An exposed β-strand edge poses a particular chemical problem: its backbone needs hydrogen-bond partners, while the greasy side chains around it need cover from water. This site on a fungal 2-deoxy-D-gluconate 3-dehydrogenase has such an edge, flanked by helices that mix hydrophobic and charged residues.

The target sequence is: MCREFAAYLLARDASEFPGGRRGSIINVGSLLTFQGGITVPAYAASKGGIGQLTKALSNDWLAKGINVNAIAPGYIATDMNTALIADADRNAGIMARIPAGRWGKPEDFKGAVVYLASQASSYVSGEVLTVDGGWMGR

The starting 75-residue minibinder is: WYISVIIEVLNSSELMSAMEFAIVQLKELLANGWVNVAAAISVLYDEDDPDDEGSPLEVKLNYDGGELIIERRRR

A model of the two together, with the target as the first chain:
């Protein structure tokens, strides 16, 4: 998917980008809690995979004016999975392990996405930004 | 310049949650003045897509200046 999107950007006429900067790609890794039952080893493997891909794509594309970064999310609640996380025992166990004391929400990622999209992060590429309420840093 | 938010999920059961997540980010980018913004969701292991014999299902969300466009790619 991101390879196709980058190919689209690179195929566009260079005259559209007189300063050389074409765009910013923000990869969001697997949303652990959306999958129900995904294990910490499987999450760690998924995070490692997106990290290596992000570095490889940045190495290929940053000199061509395309920044490539990733966000590694933690446990995220959405309207579509609220009933699935209503299991009180499982929810309490998960919340107890999140230092922020709550599930994340899509709104918790707005700042990270805007930052990685903006000129303020023009020297940031190949990076994985963890946005997980402190979960992985325990 | 162009902004692309690409979300990868392991299976199709997470697609609706990933779409909700993507819409929130796309709206925030638009509110900050970007107009060349797209989001895409890639389902890595989708056994529920009979039209895509083991190939990943891709869903594009294109929100350019007024409407959310949802395109489903099958290959």

The binder pairs its first strand with target residues R22 to V28 and lays its helix across target T78 to M80 and P106 to V114. All structures here are modeled, so every effect on binding is a prediction rather than a measurement. Each candidate carries substitutions in the binder and is compared with the baseline, the best design so far.

The first candidate, I6D/E14Y, ranks far worse. In the starting design, I6 on the first strand touches target M1 and C2, and E14 on the helix meets target F34. The variant has no reliable bound structure, so neither substitution can be singled out.

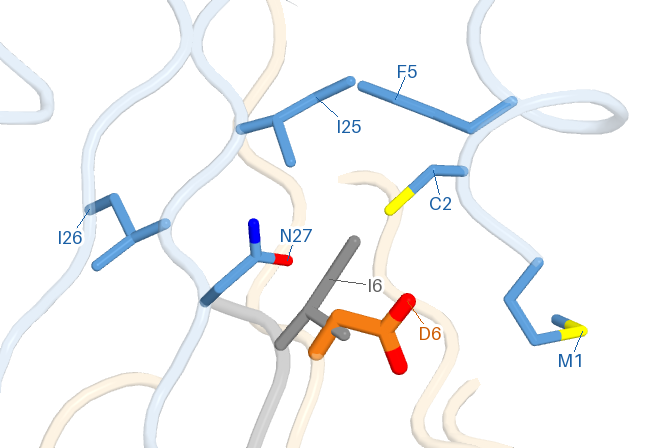
I6D near target M1, C2 and I26, with the old side chain gray, the new one orange and target residues blue. Here and below, any dashes link polar atoms that lie close in one sampled model; a bond that most other predictions lack is treated as absent in the text.

With L10H/E14F, predicted affinity falls sharply. Loop residue L10, which rests against target S30, becomes more polar, and an aromatic ring replaces the glutamate beside target F34. The model cannot place this binder with confidence, and either change could be responsible.

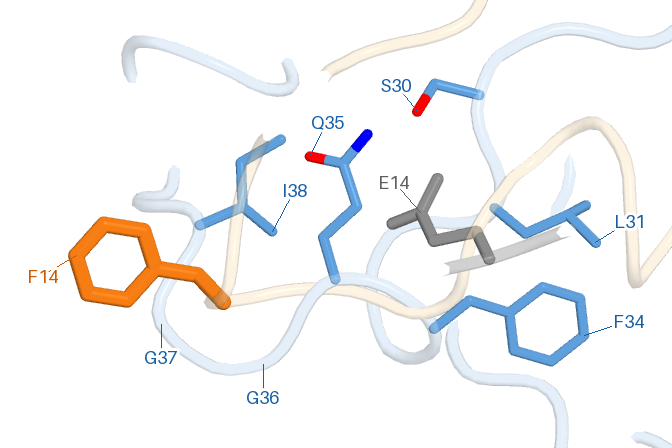
E14F overlaid on the baseline pose, near target L31, F34 and Q35.

A18V/E28G/A38K is expected to be a much weaker binder. Neither alanine has a steady target contact, whereas E28 lies against target K110. Glycine removes that side chain and may loosen the helix, though no dependable structure emerges to support the idea.

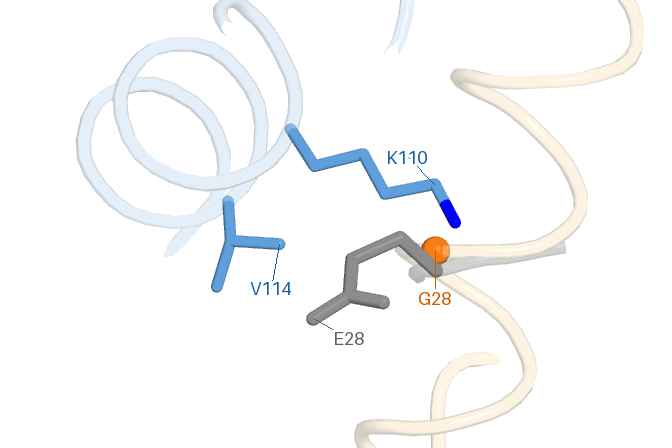
E28G beside target K110 and V114.

I6D alone is predicted to bind better and becomes the baseline. Aspartate keeps the backbone hydrogen bonds to target I26 and V28 and the contact with C2, but loses target M1. Elsewhere, binder E28 gains a contact with target V114. These shifts do not clearly explain the gain, but the result implicates E14Y, alone or in combination, in the first candidate's loss.

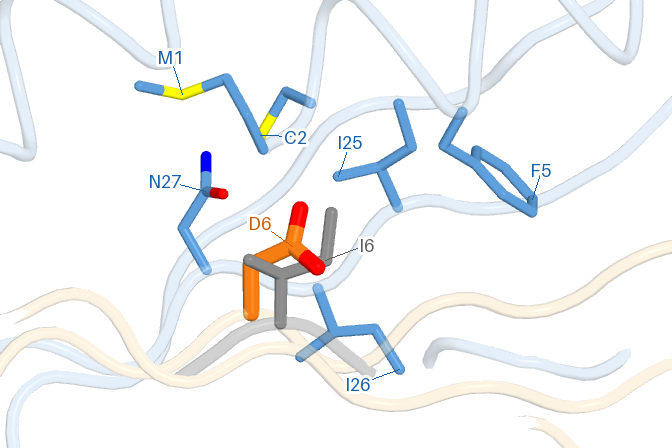
I6D among target M1, C2, F5 and I26.

E20R/E58M is predicted to destabilize the complex severely. Both glutamates sit near like charges, E20 by target D79 and E58 by target E4, so replacing them could relieve repulsion. Yet helix residue E20 also hydrogen-bonds to the D79 backbone, and E58, on the third strand, touches target M1. Those contacts may matter more, but the new binding mode is uncertain.

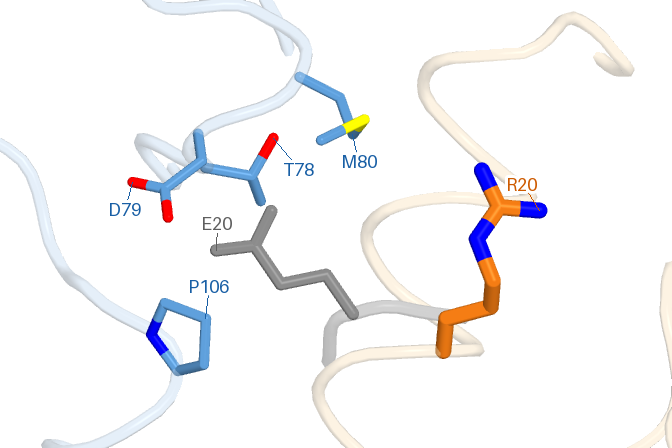
E20R overlaid on the baseline pose, near target T78, D79 and M80.

Y2E ranks far worse. This first-strand tyrosine nestles among target F5, Y8, L9, R12 and F17 and hydrogen-bonds to R12. Glutamate yields no convincing complex, plausibly because it puts a charge into a largely hydrophobic pocket.

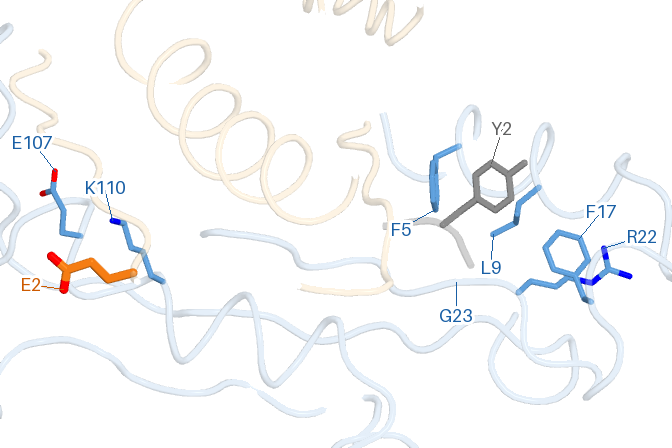
Y2E overlaid on the baseline pose, with target F5, L9 and F17.

For I7V/E20F/N32H, predicted affinity falls steeply. The substitutions shorten a strand side chain touching target V28, remove the carboxylate by the target D79 backbone, and alter a helix contact with target V114. Without a trustworthy structure their effects remain entangled, although this is another loss involving binder E20.

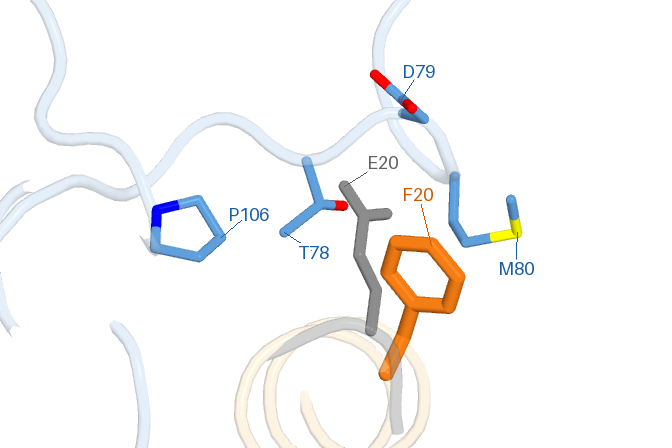
E20F overlaid on the baseline pose, near target T78, D79 and P106.

W1L is predicted to bind much worse. The binder's terminal tryptophan covers target R21 through S24 and hydrogen-bonds to the backbone of target A117. Leucine is smaller, branched and without a side-chain donor, but its placement is too uncertain to show which difference matters.

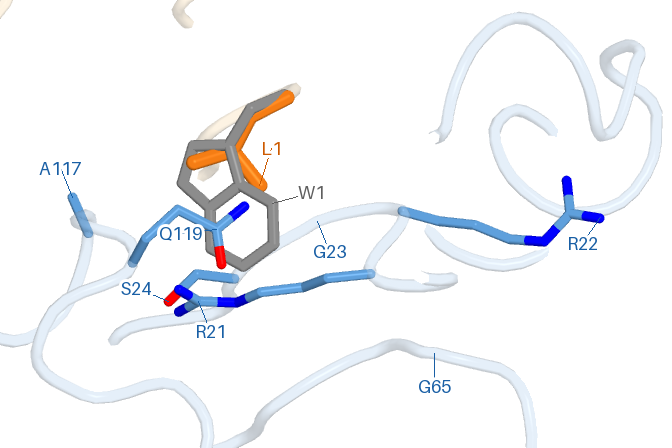
W1L beside target R21, G23 and A117.

S17E is expected to give a far weaker binder. The small helix serine touches and hydrogen-bonds to target T78. A long, charged glutamate may not fit that close approach, an inference drawn from the baseline because the variant does not dock reliably.

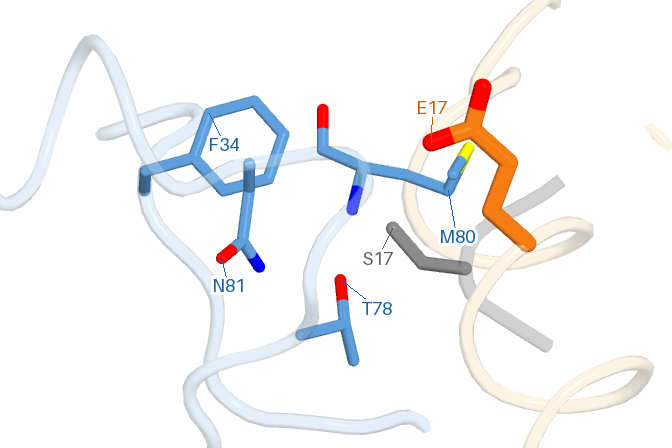
S17E overlaid on the baseline pose, near target T78 and M80.

N11Q/S17A/L29F ranks much worse. Loop residue N11 has no steady target contact, but alanine removes the hydroxyl that bonds to target T78, and phenylalanine adds bulk where the helix meets target V113. Lost bonding and crowding are both plausible, with no credible complex to distinguish them.

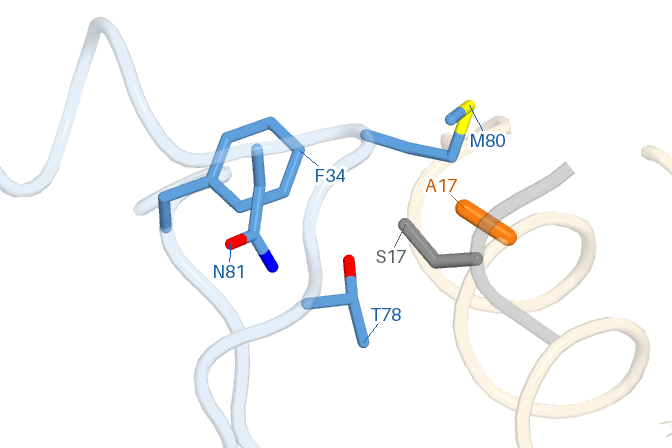
S17A overlaid on the baseline pose, near target T78, M80 and N81.

Y2F is predicted to destabilize the complex greatly. Phenylalanine retains the ring that fills the target pocket around F5, L9 and F17 and lacks only the hydroxyl, yet the model loses confidence in the binding mode. That suggests the hydrogen bond to target R12 is valuable.

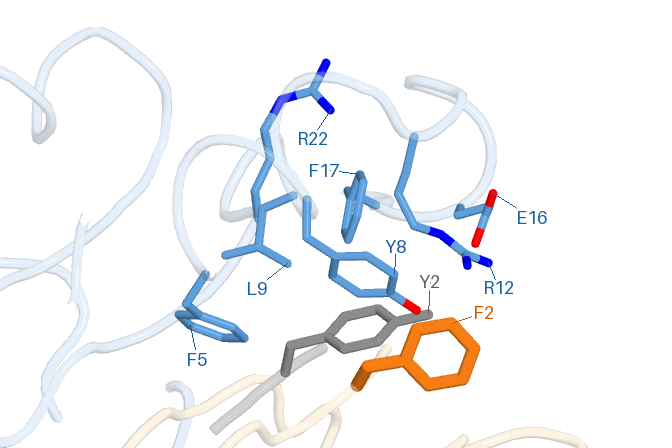
Y2F among target F5, L9, R12 and F17.

With W1P/W34Y, predicted affinity falls a long way. Proline removes the indole lying along target R21 to S24, while tyrosine shrinks a loop residue that covers target V114, A117 and S118. No well-defined complex results, and the cost cannot be divided between them.

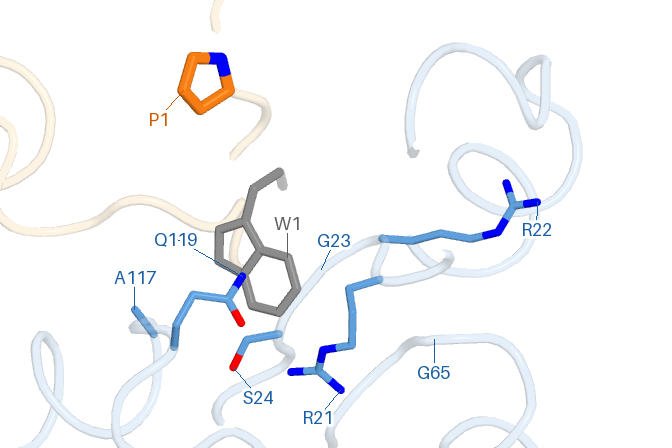
W1P overlaid on the baseline pose, near target R21, G23 and A117.

With W1M/S4L/W34Y, predicted affinity rises, and all three enter the baseline. Binder M1 still touches target R21, G23 and S24 but lacks the hydrogen bond to A117. Binder Y34 only grazes the target, and E28 loses its contact with target V114. On the first strand, however, L4 reaches target M1, C2, F5 and I25, where serine packed only against F5, and it preserves the backbone pairing. That added hydrophobic burial is a plausible source of the gain, though no candidate isolates it.

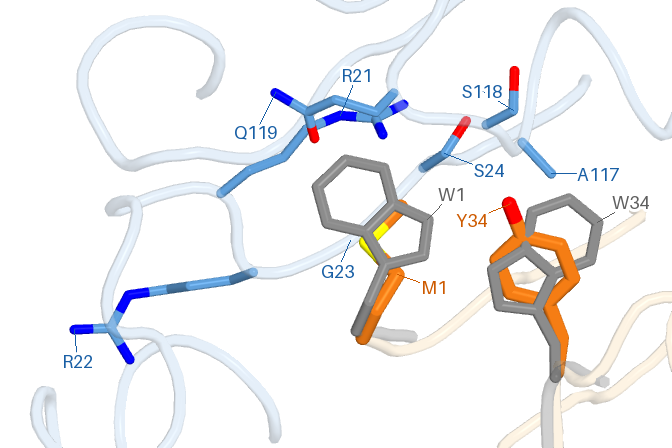
W1M and W34Y with target R21 to S24 and A117 to Q119.

M16D/L44A is expected to be a stronger binder, and both substitutions are carried forward. On the helix, aspartate rests against target M80 as methionine did, while the loop alanine gives up a faint contact with target S30. The contacts do not explain the improvement.

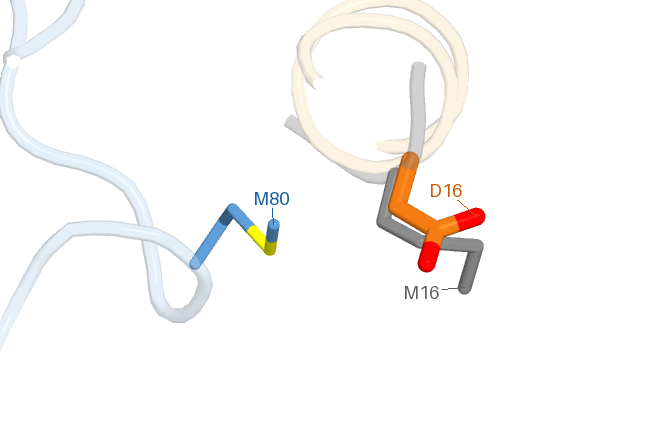
M16D beside target M80.

Y2I/D6S/R73Y is predicted to bind worse. Isoleucine keeps tyrosine's pocket neighbors but loses the hydrogen bond to target R12, and serine drops the contact with target C2. On the fourth strand, Y73 trades a salt bridge with target E4 for a glancing touch on target M1. The strand pairing survives, so the lost side-chain interactions probably account for the decline.

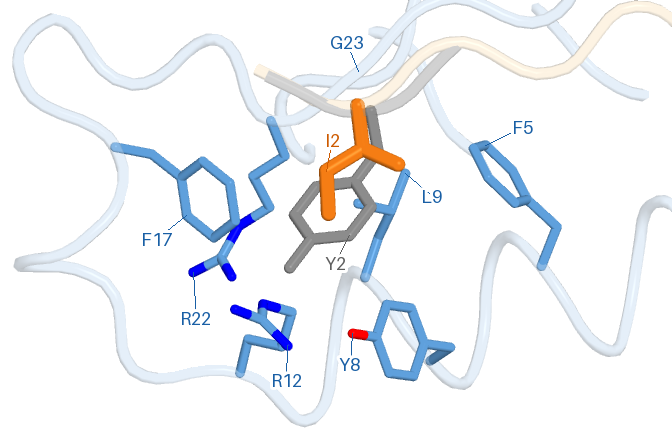
Y2I among target F5, Y8, L9, R12 and F17.

L4W/F21M/A40I ranks worse. Tryptophan keeps target F5 and I25 but exchanges C2 for M1, and binder position 40, on the second strand, touches target M1 either way. On the helix, methionine retains target P106 and F109 but loses V28 and L31. Phenylalanine's broad ring may span that hydrophobic patch better, although the other substitutions could contribute.

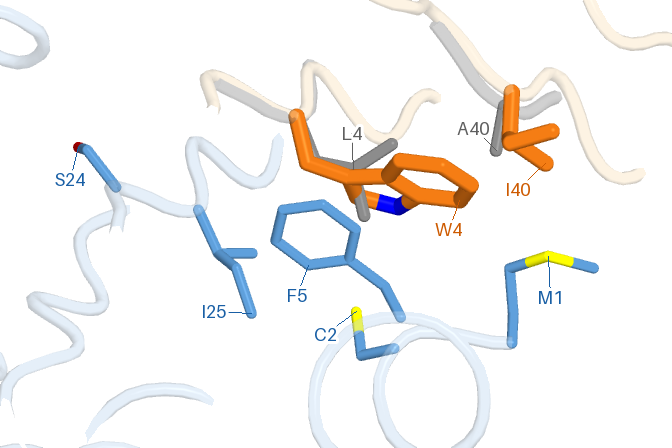
L4W and A40I with target M1, C2, F5 and I25.

L4M/R75N leaves predicted affinity about the same, and the baseline stays. Methionine holds the backbone pairing and the contact with target F5 while losing C2 and I25. The terminal arginine had only brushed target E4, and asparagine makes no steady contact. Binder position 4 appears to tolerate some loss of packing.

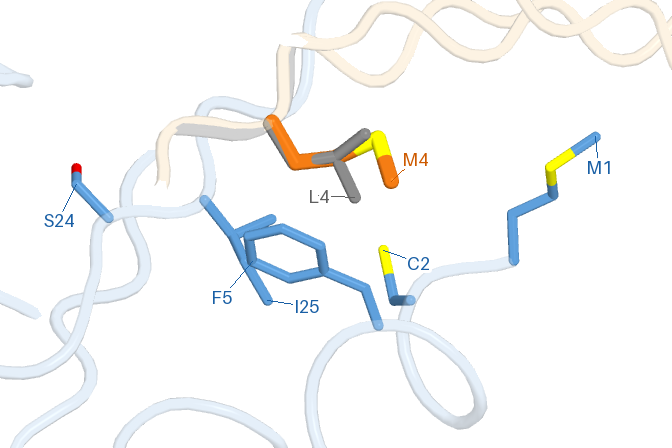
L4M near target C2, F5 and I25.

E14L ranks about level with the baseline and is not kept. Glutamate skims target S30, L31, T33 and Q35, and leucine just as lightly skims L31, F34 and Q35. At this edge of the interface, neither seems to contribute much.

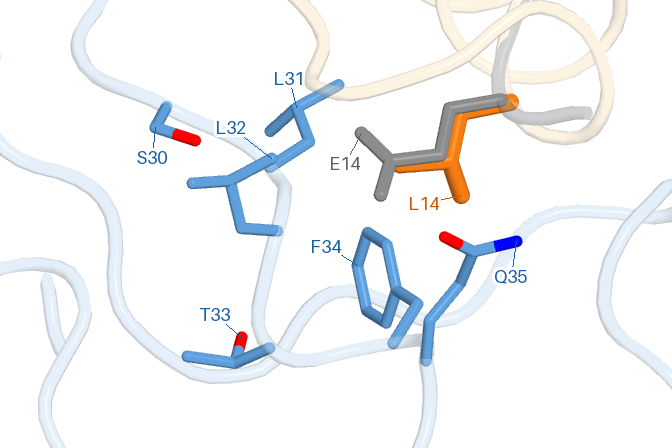
E14L near target L31, F34 and Q35.

The best design overall carries W1M/S4L/I6D/M16D/W34Y/L44A. It is predicted to bind far better than the start, with a confidently modeled interface.

Its sequence is: MYILVDIEVLNSSELDSAMEFAIVQLKELLANGYVNVAAAISVAYDEDDPDDEGSPLEVKLNYDGGELIIERRRR

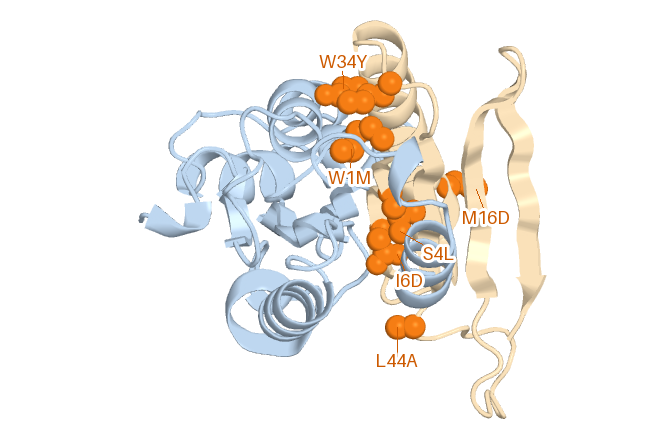
The final complex, with the target pale blue, the binder pale orange and side chains that differ from the start as orange spheres.

Against this target, the predictions favor a binder strand whose positions 2, 4 and 6 pair with the backbone of target R22, S24, I26 and V28. Position 2 does best as tyrosine, which combines hydrophobic packing with a hydrogen bond to target R12. Leucine or methionine suits position 4 over target F5, and aspartate is preferred to isoleucine at 6. Methionine serves at position 1, at least alongside binder L4 and Y34.

On the binder helix, the favored design places hydrophobic F21, V24 and L29 against the target surface from P106 to V114. Polar residues surround them: binder S17 bonds to target T78, E20 to the target D79 backbone, and Q25 to the backbone of target P106 and K110. Binder E28 and, on the fourth strand, R73 form salt bridges with target K110 and E4, respectively.

The predictions argue most directly against leucine at binder position 1, glutamate or phenylalanine at 2, and glutamate at 17. From combined substitutions, and so less certainly, they also disfavor aromatic rings at 14 and the replacement of binder E20, F21, E28 or R73.